Designing a minibinder against a HicB family antitoxin

A tyrosine on one of the target's strands marks this site, offering its ring alongside a phenylalanine, with polar and acidic side chains nearby. The target is the HicB family antitoxin of a type II toxin-antitoxin system from Fructilactobacillus. All structures and binding outcomes here are computed, not measured.

Target sequence: MAEKILVYPVILKQEAHDVFVTIPDIDGGYTQGDNVEDAIRMAQDAMGNLLEDVDGKDYPQASNPNDLKLQDDENLVYVAINIDDFKRRYSKTVRTNVTIPKALKEKAKQEHINLSRVLTDALYEVMR

Starting binder, 66 residues: DEIEKLVKKLIKSGEFSKFLKAFRKYLRSLPRSSKRAREAFKRFNRILQIYLEFKEKEEEEEEEEQ

That tyrosine is target Y30. From helix 3, binder F44, L48 and L52 cover the patch it forms with target F20, T31 and Q32, while binder R24, R28 and R38 pair with acidic residues. Each variant edits the working design, meaning the best binder so far.

1. What happens with R24→H, R32→K and L48→V together? Binder R24, in helix 2, hydrogen-bonds to target Q32, forms a salt bridge with D34 and touches G33 and M42. Binder L48 rests on target F20, Y30 and T31, while loop residue R32 has no steady partner. Prediction: computed binding goes down, and the binder cannot be placed reliably. Losing the salt bridge may contribute, but the three edits cannot be separated.

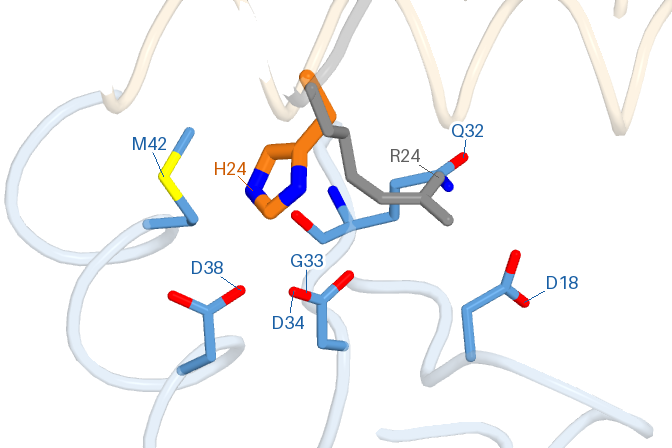
R24→H near target Q32 and D34, with the old side chain gray, the new one orange and target residues blue. Throughout, dashed lines are the polar contacts of just the one model drawn; the description keeps to bonds found in a majority of the models.

2. How do R24→E, R38→P and F44→W fare? Binder R24 pairs with target D34; in helix 3, R38 pairs with target E52 and F44 touches target T31 and Q32. Prediction: predicted affinity falls, with no dependable pose. Charge repulsion, a proline disturbing the helix and an oversized ring are all possible causes.

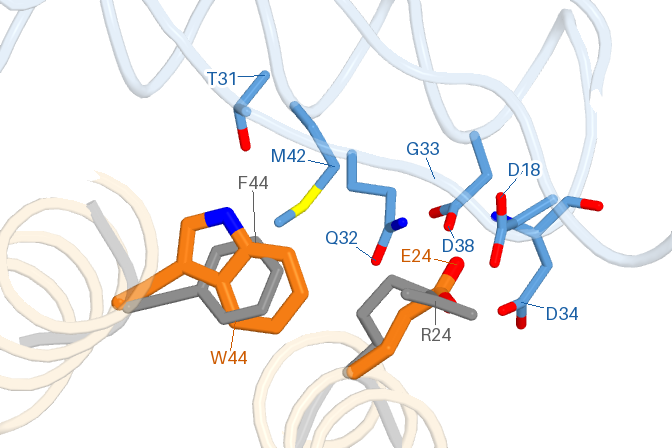
R24→E and F44→W, laid onto the earlier pose, near target T31, Q32 and D34.

3. What does N45→Y do in helix 3, where the asparagine only grazes target Y30? Prediction: predicted affinity rises sharply, and this becomes the working design. The tyrosine lies against target T31, A46, N49 and L50, hydrogen-bonding to N49 and the backbone of D45 and A46. It probably fills a space between strand and helix, with a ring to bury and a hydroxyl for polar partners.

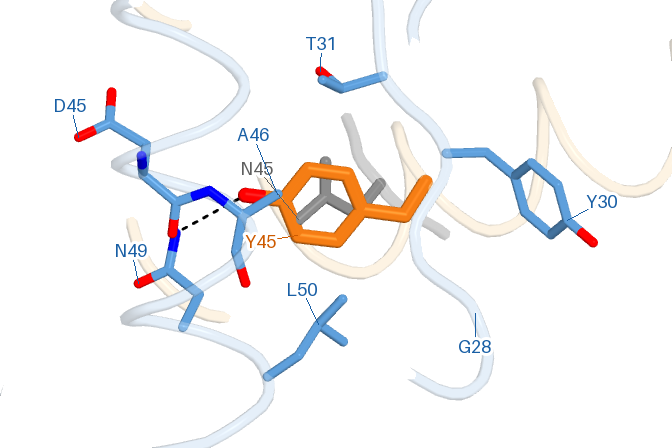
N45→Y among target Y30, T31, D45, A46, N49 and L50.

4. What follows from F44→Y, at a ring now touching target Q32 and M42? Prediction: predicted binding is much weaker, and the binder's placement is uncertain. The only addition is a hydroxyl, which may lack room or a hydrogen-bond partner here.

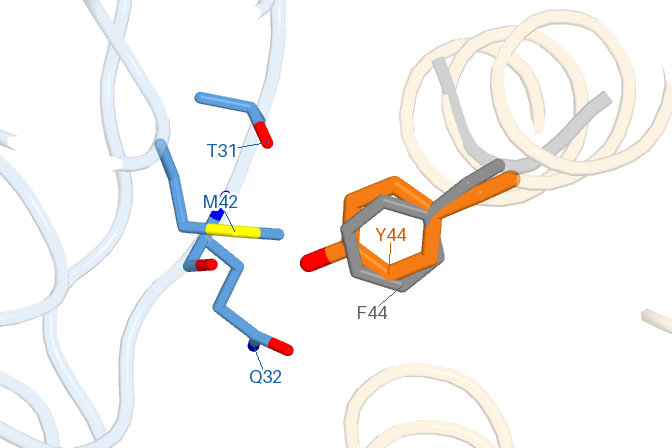
F44→Y, laid onto the earlier pose, beside target T31, Q32 and M42.

5. How does the loop edit R32→Q fare? In the working design, this arginine forms a salt bridge with target D45 and leans on Y90. Prediction: predicted affinity decreases. Glutamine holds no lasting contact, suggesting that the loop needs arginine's charge or reach.

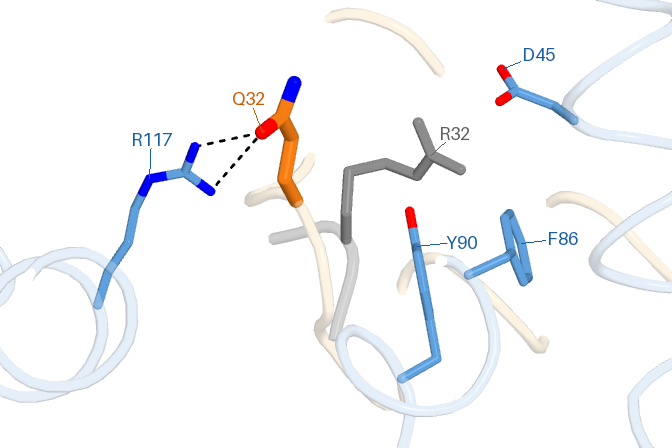
R32→Q near target D45, F86 and Y90.

6. What about R24→K, where arginine bonds to target Q32 and D34 and lies against Q32 and G33? Prediction: predicted affinity is lower. Lysine keeps the hydrogen bond and salt bridge but loses the packing. Binder F44 also leaves target Q32, and binder Y45 loses its bond to the target D45 backbone. In this setting, arginine's broad, flat tip seems to supply more than charge.

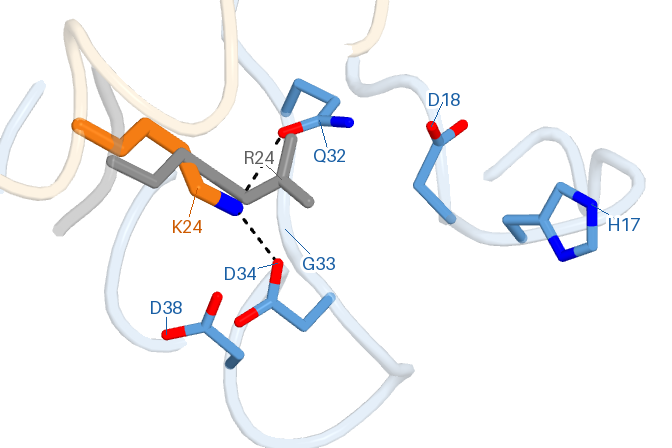
R24→K beside target Q32, G33 and D34.

7. What does Q49→N do in helix 3, where glutamine rests against target Y30? Prediction: computed binding goes down steeply, and no reliable pose emerges. Asparagine keeps the amide but is one carbon shorter, so reach toward the ring may matter.

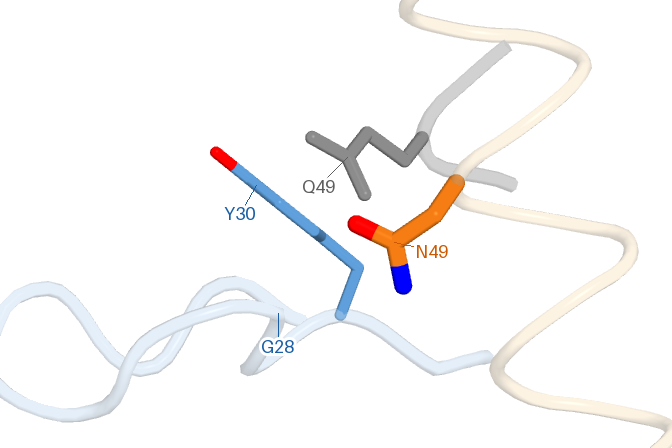
Q49→N near target G28 and Y30.

8. How do L20→Q and R24→L fare in helix 2? Both original residues touch target Q32, and R24 also meets target G33 and D34. Prediction: predicted affinity falls greatly, leaving the pose in doubt. Leucine cannot form a salt bridge and glutamine makes a nonpolar contact polar, so either edit could be responsible.

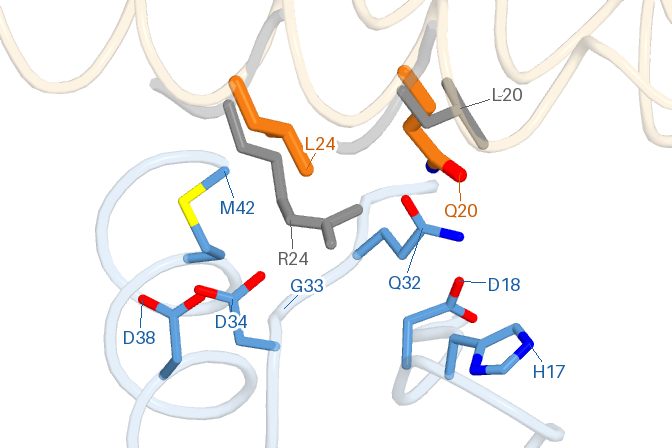
L20→Q and R24→L, laid onto the earlier pose, near target Q32, G33 and D34.

9. What happens with L48→M, where leucine covers target F20, Y30, T31 and Q32? Prediction: predicted binding is far weaker, without a trustworthy placement. Both residues are hydrophobic, so the patch may prefer a compact, branched shape to a flexible chain.

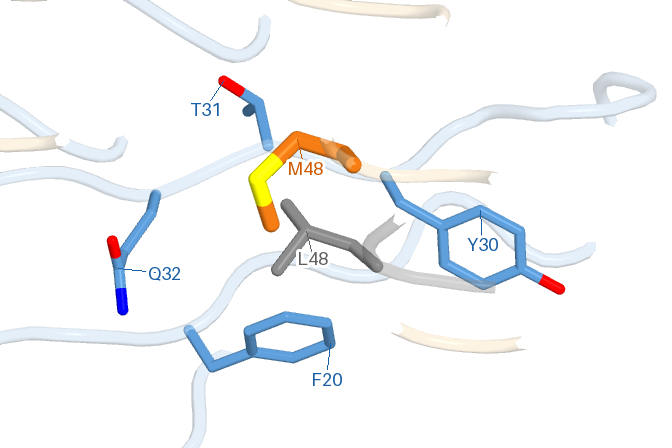
L48→M beside target F20, Y30, T31 and Q32.

10. What does R24→Q do, given arginine's contacts with target Q32, G33 and D34? Prediction: predicted affinity decreases sharply. Glutamine only brushes target Q32, and the salt bridge is gone. Binder Y45 gains target Y30 but loses a backbone bond, and binder F44 leaves target M42. The loss is larger than with lysine, suggesting that positive charge matters here.

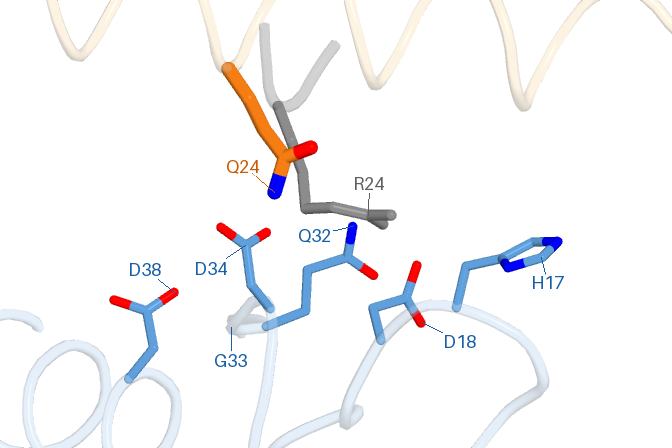
R24→Q near target Q32, G33 and D34.

11. What follows from Y45→D, where the tyrosine engages target T31, D45, A46, N49 and L50? Prediction: predicted affinity is much lower. The aspartate instead touches target G28 and hydrogen-bonds to the Y30 backbone. Contacts shift elsewhere too, including a new bond from binder S33 to target E52, but they apparently cannot replace the ring's packing.

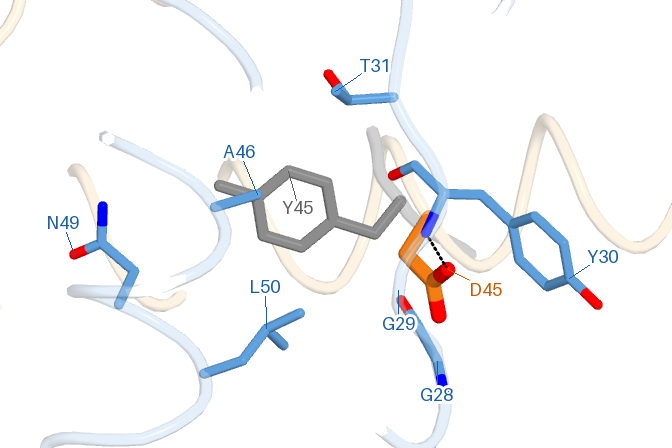
Y45→D among target G28, Y30, T31, A46, N49 and L50.

12. How do S17→R and L52→M fare? Binder S17, in helix 2, skims target H17 and D18, while binder L52 touches target Y30. Prediction: predicted affinity increases, and both edits enter the working design. R17 forms a salt bridge with target D18, and M52 spans target F20 and Y30. The charge pair, the wider aromatic contact or both could explain the gain.

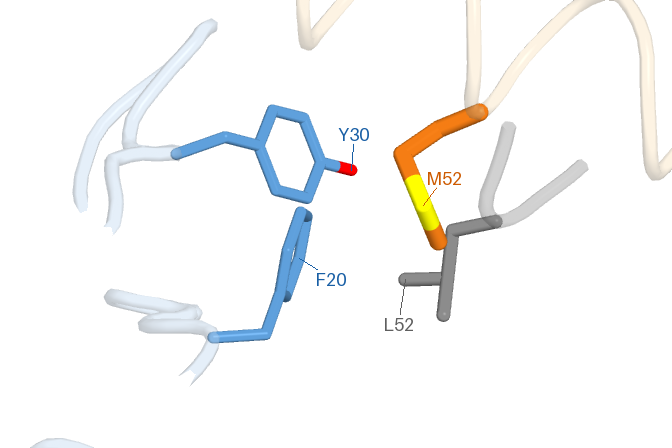
L52→M beside target F20 and Y30.

13. What happens with L6→F, R24→K and L48→I? Binder L6, in helix 1, has no steady target contact; R24 engages target Q32, G33 and D34; and L48 covers target F20, Y30 and T31. Prediction: computed binding goes up, and all three edits are kept. F6 stays off the interface, K24 retains the polar bonds, and I48 adds target Q32. Binder Y45, Y51 and E59 gain target Y30, E15 and K13 respectively, though binder R28 loses its salt bridges. Since lysine alone lowered predicted affinity, its companions or the changed background probably compensate.

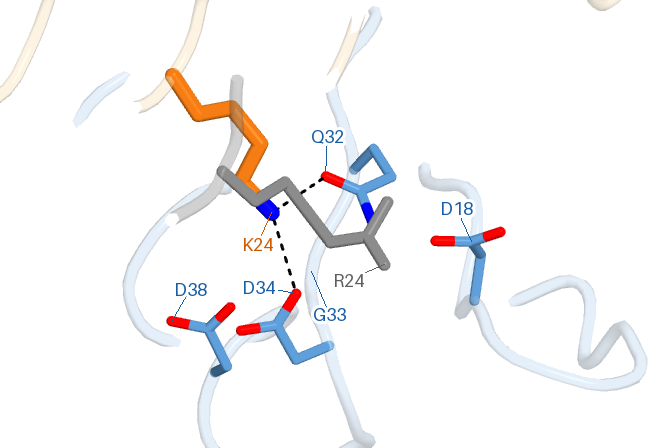
R24→K near target D18, Q32, D34 and D38.

14. What about S29→V, R38→Y and Y51→F? Binder S29, in helix 2, has no regular partner; R38 pairs with target E52; and Y51, in helix 3, hydrogen-bonds to target E15 and touches F20. Prediction: predicted binding is much weaker, and the pose is unresolved. Removing the charge and the hydroxyl behind those bonds is a plausible cause, though no edit is isolated.

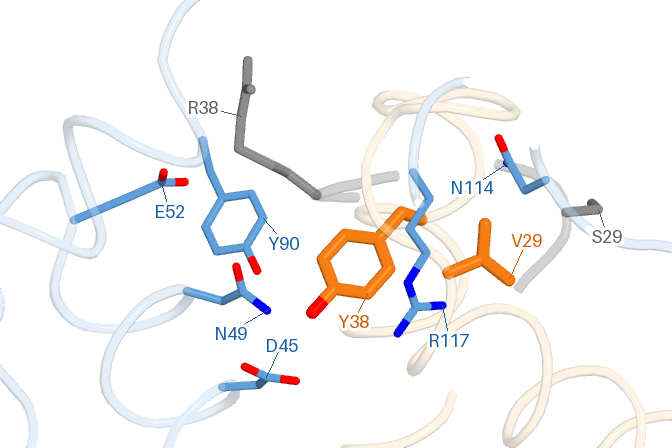
R38→Y and S29→V, laid onto the earlier pose, near target D45, N49, E52 and Y90.

15. What does K9→A do in helix 1, where lysine makes no sustained target contact? Prediction: predicted affinity is about the same, and the working design keeps K9. Alanine finds no partner either, as expected for a position outside the interface.

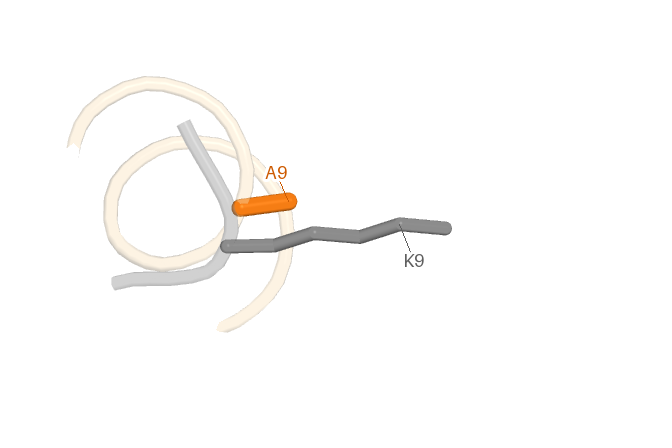
K9→A, with no target residue close enough to draw.

16. How does F41→R fare in helix 3, where phenylalanine scarcely reaches target N49? Prediction: predicted affinity is higher, and the edit is kept. Arginine settles against target N49, and binder R38 gains contact with target K92. A long, flexible side chain with a polar tip probably suits this spot better than a rigid hydrophobic ring.

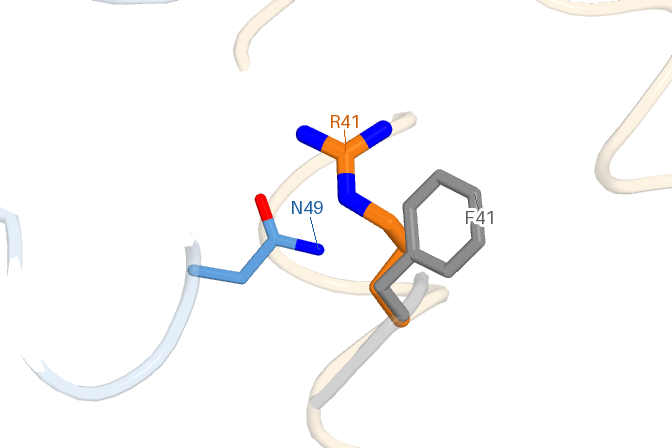
F41→R beside target N49.

Variant 16 is the best design overall, carrying L6→F, S17→R, R24→K, F41→R, N45→Y, L48→I and L52→M. Its predicted binding is far stronger than the starting binder's, and its interface is modelled with confidence.

Final binder: DEIEKFVKKLIKSGEFRKFLKAFKKYLRSLPRSSKRAREARKRFYRIIQIYMEFKEKEEEEEEEEQ

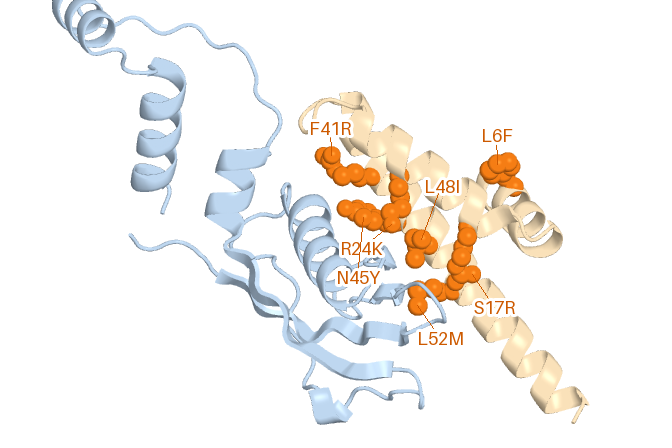
The whole final complex, with the target pale blue, the binder pale orange and side chains that differ from the start as orange spheres.

The predictions favor a binder whose helix 3 fits closely over target F20, Y30, T31 and Q32. Tyrosine at binder position 45 has the clearest support, linking that patch to target A46, N49 and L50. Around it, they favor binder F44, Q49 and a branched leucine or isoleucine at 48, with M52 against target F20 and R41 against target N49.

At the edges, the predictions favor positive charges facing the target's acids: arginine or, in a suitable background, lysine at binder 24 for target D34, and binder R32 for target D45. Binder R17 with target E15 and D18, R38 with target E52, and Y51 with target E15 extend the polar contacts, although these positions were edited only in combinations.

The predictions argue against neutralizing binder 24 or 32, adding a hydroxyl at 44, putting aspartate at 45, using methionine at 48 or shortening 49. Over the central patch, even a conservative edit can cost a great deal of predicted affinity.